The target is a bacterial protein annotated as a putative Se/S carrier protein-like domain-containing protein, and the sequence used here may represent a single domain of it.

Target sequence: MEEASRINYYILFENYTQGMLLQELLREEHISSRISPAPRSIQGELGCGMSLLIQPEDIDRVRECIEKNHAEYHHIAALPCQINPRRNRFC

Starting binder, a 126-residue nanobody (VHH): EVQLLESGGGLVQPGGSLRLSCAASGFTFKHWSMSWVRQAPGKGPEWVSGIDWFNGKTYYADSVQGRFTISRDNSKNTLYLQMNSLRAEDTAVYYCARVYTLLPSLLRSLANIDSRGQGTLVTVSS

Predicted complex (target, then binder):
Amino acid sequence: MEEASRINYYILFENYTQGMLLQELLREEHISSRISPAPRSIQGELGCGMSLLIQPEDIDRVRECIEKNHAEYHHIAALPCQINPRRNRFC
Amino acid sequence: EVQLLESGGGLVQPGGSLRLSCAASGFTFKHWSMSWVRQAPGKGPEWVSGIDWFNGKTYYADSVQGRFTISRDNSKNTLYLQMNSLRAEDTAVYYCARVYTLLPSLLRSLANIDSRGQGTLVTVSS
């Protein structure tokens, strides 16, 4: 089915420790993730500015990893590519 | 293209029940959080309920808590709203919406809506 733009997933955290623990679990399962500033549209809500950027093809594996390990996080966001044209952050 | 088609609206007496459906196509439904939003005649839109695709959590506006139940069936690409104990103030056009996120502080924000359908009318009248 046609999807006009790439959707990126951002896992958001209450604190840095949640983020680092989840990234380590993903690393152990060989699931790619990138530390990224939380998207600007939702960044001001949480005290922690860290997110994990997850590719669409990996998001189900990430969900399973979280469920299996009872990993903590705050919320997920699904955003179309909205990155600054100067490529300071990636889609 | 994203398509959301609401159905199940109609005329119902106070205290009655209705079940709304929203048929989704054109996107990977199971990977999107969804909301119901309503707009009463002459009023602005109001967030009603949401369901998070990632952890399955459901959220409700105070005005409908305990009376409405949101659910989804990913195998049918369909979102549902079961509305019980209906009141006259529930009269509105109900819209199905695909949303970027259901962060608690953004639940009342309509700015989190990516797309919505054309709506289905619910009239609660004696």

The site spans the target's strand residues I7 to L12 and H74 to P80, a helix carrying I59, D60 and R63, and loops around I42 and F90. Numbering is sequential along each chain and follows no antibody scheme. All structures and binding effects described here are computed predictions rather than measurements.

The first candidate changes L to I at position 103 in CDR3, where the leucine rests against the target's L12, I42 and H75. With this mutation, the predicted association seems to improve. I103 keeps L12 and H75 and exchanges I42 for H74, suggesting that its branching suits this patch. Elsewhere, the binder's K30 gains a salt bridge to D60, H31 packs against Y9 and F54 reaches I11. This design becomes the current lead.

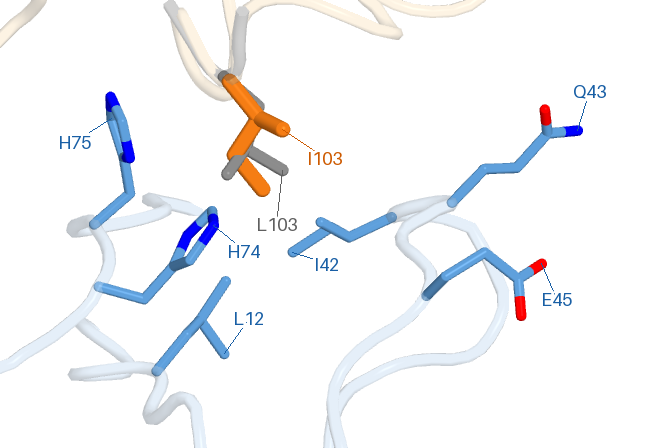
L to I at position 103, with the old side chain in gray, the new one in orange, and target residues including L12, I42, H74 and H75 in blue. Only one of the repeated predictions is pictured each time, with dashes for its possible hydrogen bonds; only those that persist from model to model count as bonds in the text.

The next candidate combines H to N at position 31, D to L at position 52 and L to T at position 102. H31 in CDR1 lies against the target's Y9, I59 and D60, whereas D52 and L102 only graze the surface around H75. Our calculations indicate that the combination strongly disfavors complex formation. No reliable pose emerges, so the mutations' separate effects are unknown.

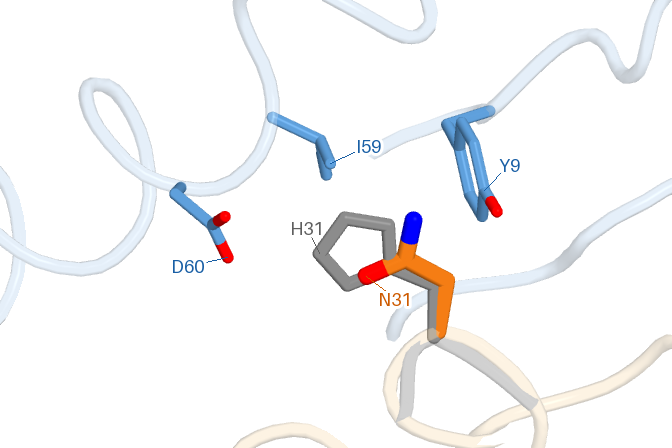
H to N at position 31, overlaid on the lead's pose near target Y9, I59 and D60.

Another candidate changes W to S at position 32, W to Q at position 53 and F to V at position 54. W32 in CDR1 covers the target's I7, A78 and P80, while W53 and F54 in CDR2 share a patch around I59 and I76. If tested, this variant is expected to fall far behind the current lead. It cannot be placed with confidence, plausibly because smaller or polar side chains cover these largely nonpolar surfaces poorly.

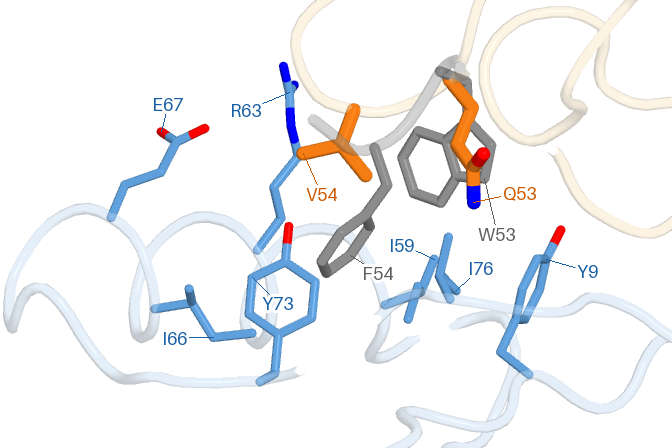
F to V at position 54 and W to Q at position 53, overlaid on the lead's pose near target Y9, I59, R63, Y73 and I76.

A single mutation, H to Q at position 31, replaces the ring that contacts the target's Y9 and I59 and hydrogen-bonds to D60. Given this change, the model expects greatly diminished binding. Q31 retains the hydrogen bond to D60 and the backbone bond to Y9, but the packing disappears, as does the neighboring K30 salt bridge. Hydrogen bonding alone therefore appears insufficient here.

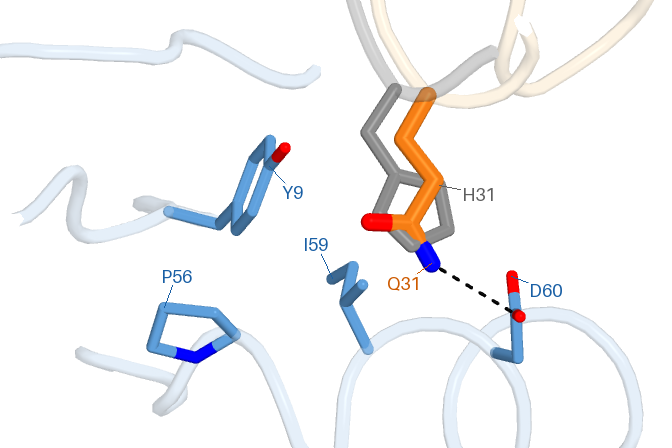
H to Q at position 31, beside target Y9, P56, I59 and D60.

The following candidate carries N to Y at position 55, P to D at position 104 and D to T at position 114. N55 and P104 sit lightly against the target near H75, and D114 in CDR3 forms a salt bridge with R87. These mutations would seem to leave predicted affinity much lower. Losing the charge pair may contribute, but there is no dependable pose to confirm it.

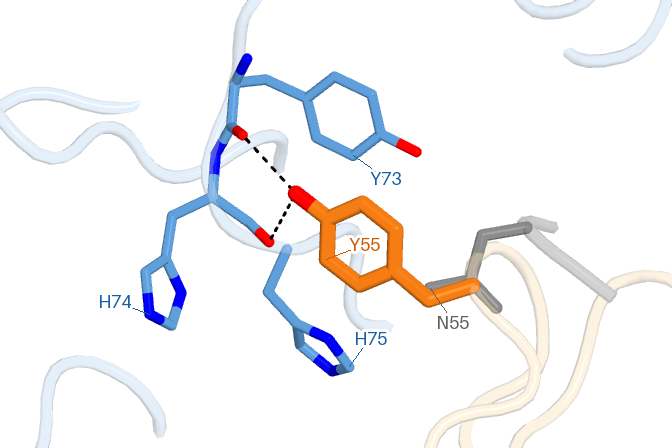
N to Y at position 55, beside target Y73, H74 and H75.

Next come H to Y at position 31, R to H at position 98 and L to T at position 102. H31 engages the target's Y9, I59 and D60, while R98 and L102 in CDR3 brush P80 and H75, respectively. The variant's computed affinity decreases sharply. The model settles on no clear arrangement, and the loss cannot be assigned to one mutation.

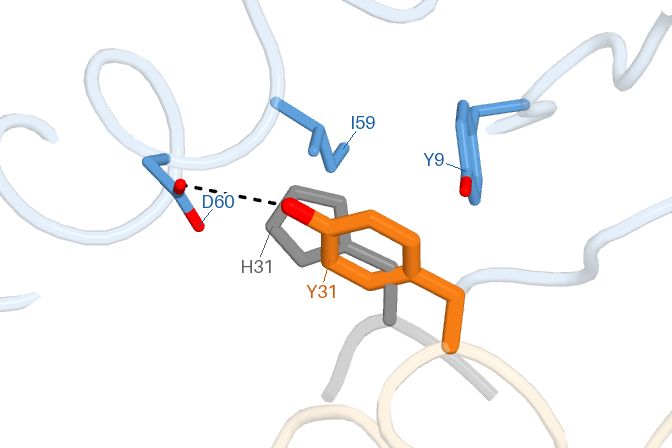
H to Y at position 31, beside target Y9, I59 and D60.

Within CDR3, one candidate changes L to F at position 102, P to Q at position 104 and I to V at position 113. L102 and P104 skim the target's H75, and I113 contacts F90. With these mutations, the modeled association seems to hold. F102 and Q104 remain peripheral and V113 still meets F90, which may explain the tolerance. Other contacts are both gained and lost, and the mutations are not carried forward.

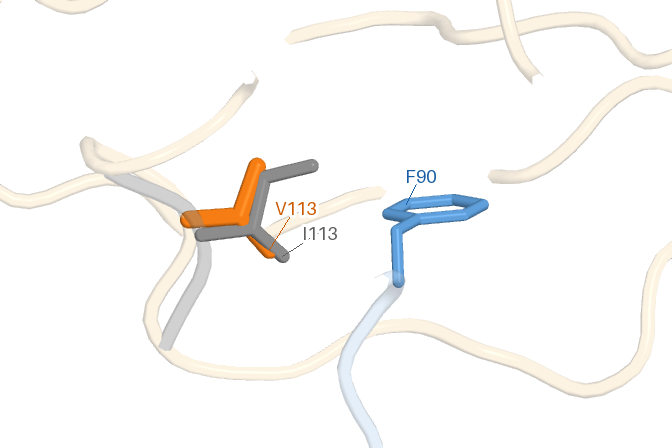
I to V at position 113, beside target F90.

Changing L to H at position 106 replaces a CDR3 side chain that leans on the target's I42. Our calculations indicate that this strongly disfavors complex formation. H106 makes no persistent contact, the pose shifts, and the binder's H31 and W32 lose their hold on Y9 and A78, respectively. A polar imidazole is probably a poor partner for the aliphatic I42.

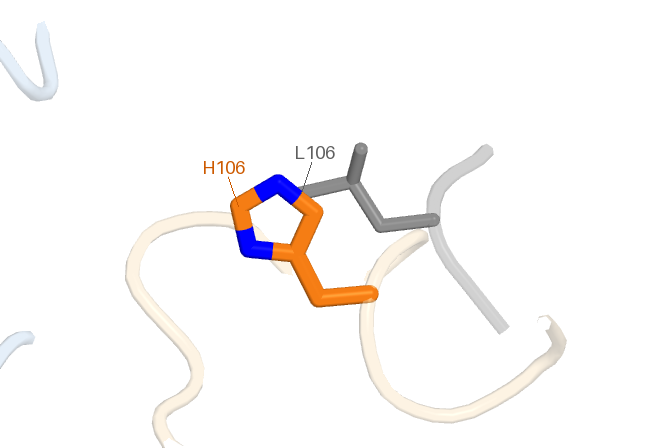
L to H at position 106, with the earlier binder overlaid on the new pose.

A further candidate joins H to W at position 31, Y to F at position 100 and S to E at position 115. H31 occupies the target's Y9 and D60 patch, Y100 in CDR3 lies over L79 and P80, and S115 grazes R87 and N88. In a test, this variant is predicted to trail the current lead by a wide margin. No trustworthy pose is available to explain why.

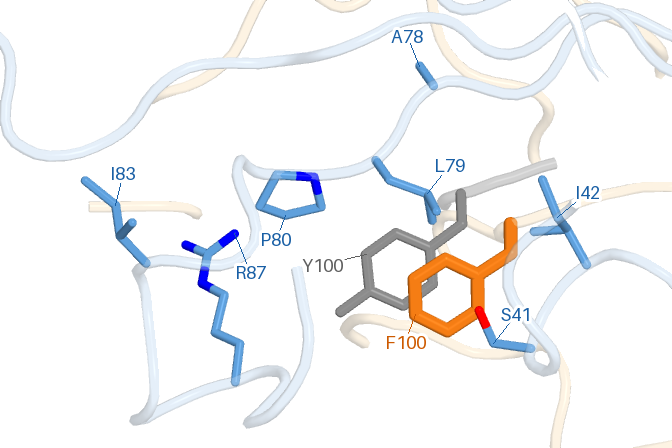
Y to F at position 100, with target residues including A78, L79, P80 and R87.

Another combination is D to R at position 52, F to H at position 54 and Y to I at position 100. D52 is marginal to the interface, F54 nestles among the target's I11, I59, R63, I66, Y73 and I76, and Y100 covers L79 and P80. Given these mutations, the model expects much weaker binding. The binder's placement is uncertain, although a more polar ring in the mostly hydrophobic pocket is one plausible cause.

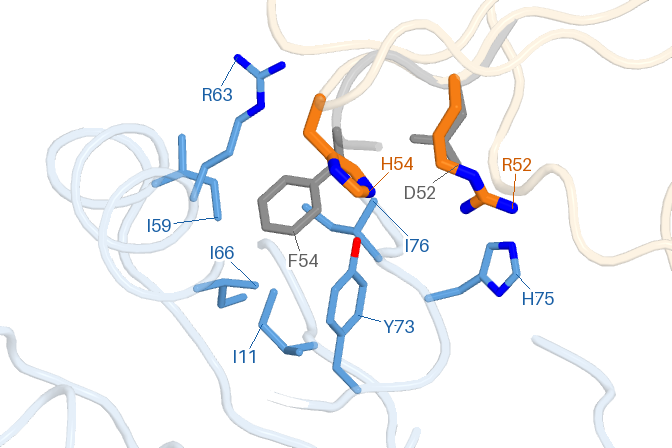
F to H at position 54 and D to R at position 52, overlaid on the lead's pose near target I11, I59, I66, H75 and I76.

On its own, P to A at position 104 alters a CDR3 residue in only faint contact with the target's H75. It would seem to leave predicted affinity far lower. A104 has no stable partner, and the binder's H31 and F54 lose packing against D60 and I11, respectively. The local contacts do not explain so large an effect, especially as glutamine is tolerated here alongside other mutations.

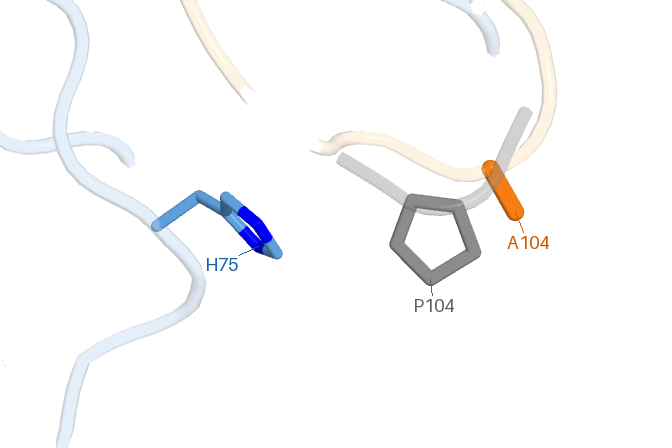
P to A at position 104, beside target H75.

The mutation Y to L at position 100 affects a residue that pairs its backbone with the target's A78 and packs against L79 and P80. This variant's computed affinity decreases steeply. L100 preserves the backbone hydrogen bond but loses the packing, suggesting that this surface needs the breadth of the tyrosine ring as well as hydrophobicity.

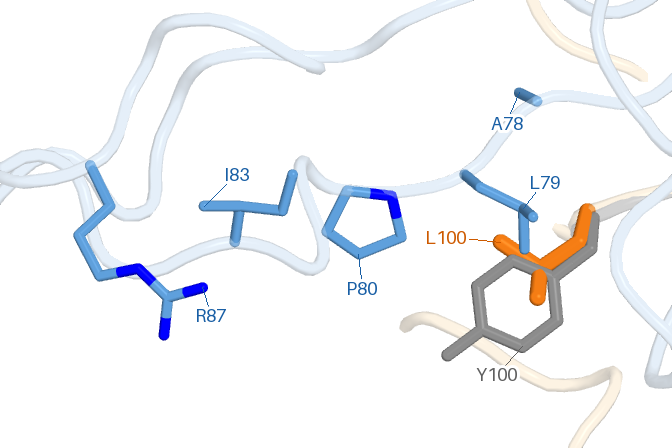
Y to L at position 100, beside target A78, L79, P80, I83 and R87.

The next candidate changes S to A at position 105, L to W at position 106 and I to A at position 113. S105 just reaches the target's G44, L106 contacts I42 and I113 contacts F90. With these mutations, the predicted association seems to improve. W106 spans both S41 and I42, A113 still meets F90, and A105 has no lasting contact. The broader indole may supply the gain, but no variant isolates it. All three mutations join I103 in the current lead.

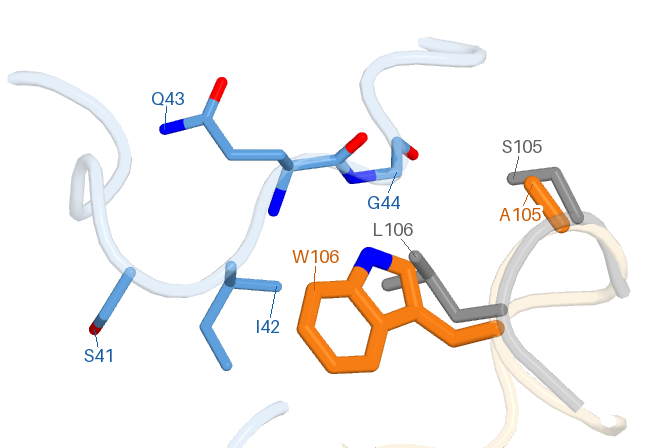
L to W at position 106 and S to A at position 105, beside target S41, I42, Q43 and G44.

In CDR2, W to Y at position 53 exchanges the ring lying against the target's Y9, I59 and I76. Our calculations indicate that this strongly disfavors complex formation. Y53 keeps the same partners, but the binder's W32 loses P80, F54 loses I11 and D114 loses its backbone bond to R87. The larger indole may help seat the rest of the interface.

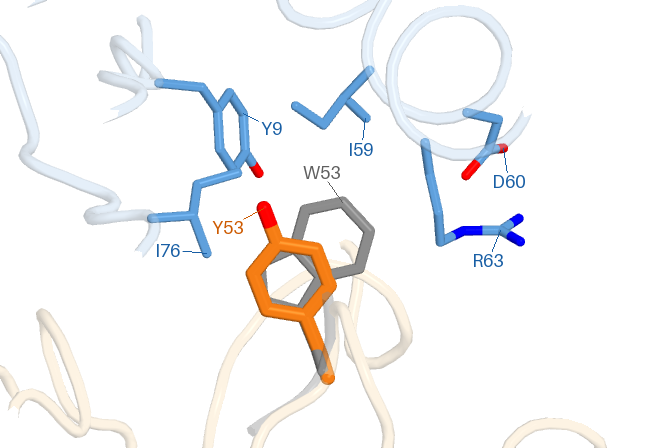
W to Y at position 53, beside target Y9, I59, D60, R63 and I76.

Also in CDR2, Y to F at position 59 changes a residue that hydrogen-bonds to the target's H75. If tested, it is expected to come out behind the current lead. F59 makes no steady contact, which points to the missing hydroxyl as the likely cause.

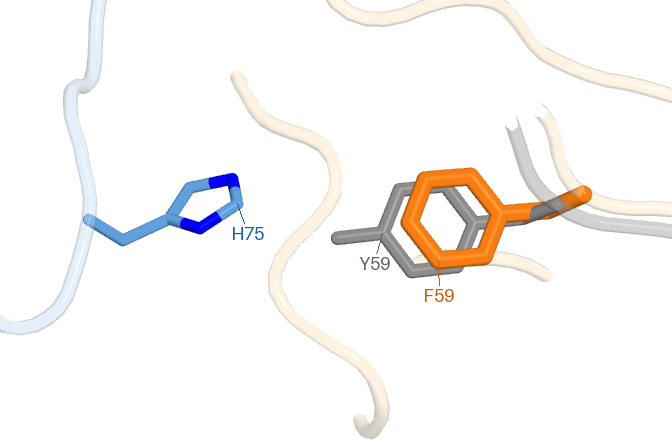
Y to F at position 59, beside target H75.

In CDR3, L to P at position 110 replaces a side chain resting on the target's F90. Given this mutation, the model expects greatly diminished binding. P110 does not engage the target, the binder's framework V37 also loses F90, and CDR1 packing loosens. Either lost nonpolar bulk or backbone distortion could be responsible.

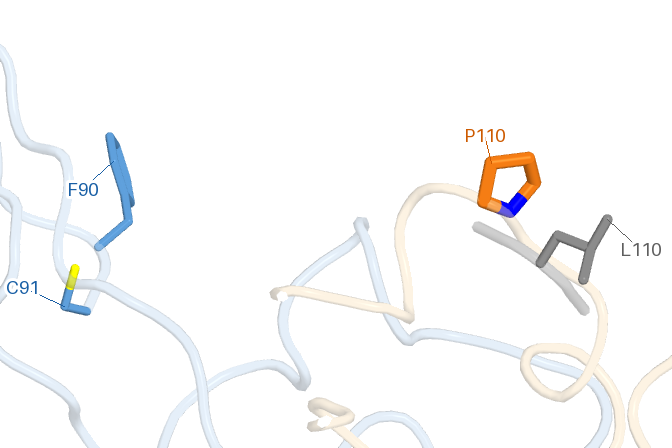
L to P at position 110, beside target F90 and C91.

The mutation L to G at position 110 alters the same partner of the target's F90. It would seem to leave predicted affinity much lower. Glycine loses the same contacts as proline despite having very different backbone preferences, so the absent leucine side chain is the simplest shared explanation.

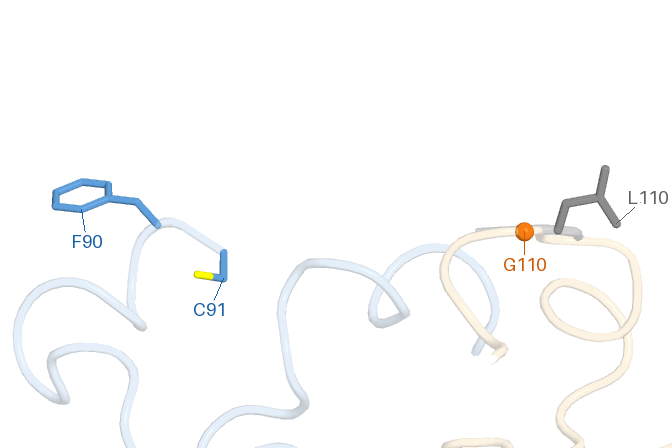
L to G at position 110, beside target F90 and C91.

The best design overall carries L to I at position 103, S to A at position 105, L to W at position 106 and I to A at position 113. It has a confidently modeled interface and is predicted to bind far better than the starting nanobody.

Final sequence: EVQLLESGGGLVQPGGSLRLSCAASGFTFKHWSMSWVRQAPGKGPEWVSGIDWFNGKTYYADSVQGRFTISRDNSKNTLYLQMNSLRAEDTAVYYCARVYTLIPAWLRSLANADSRGQGTLVTVSS

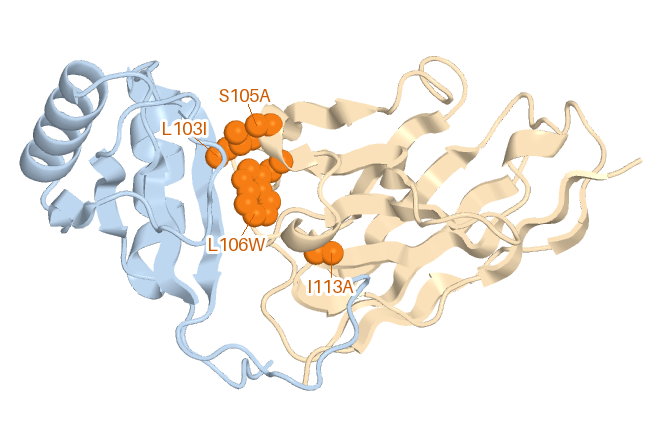
The final complex, with the target in pale blue, the binder in pale orange and the side chains that differ from the start as orange spheres.

For this target, the predictions favor broad aromatic coverage of the strands and adjoining helix. Single mutations support the binder's H31 against Y9 and D60, W53 against I59 and I76, and Y100 against L79 and P80, while the case for W32 and F54 rests on contacts and combined mutations. In CDR3, they favor isoleucine at 103, retention of P104, a large hydrophobic residue at 106 facing the target's I42, and leucine at 110. That leucine surrounds the target's F90 together with the binder's V37, P45, Y95 and position 113, where smaller nonpolar residues appear acceptable.

The favored design also keeps polar links from the binder's Y59 to H75, K30 to D60 and D114 to R87. The predictions argue against shrinking or replacing the interface rings, removing the Y59 hydroxyl, placing alanine at 104 or histidine at 106, and stripping side-chain bulk from position 110.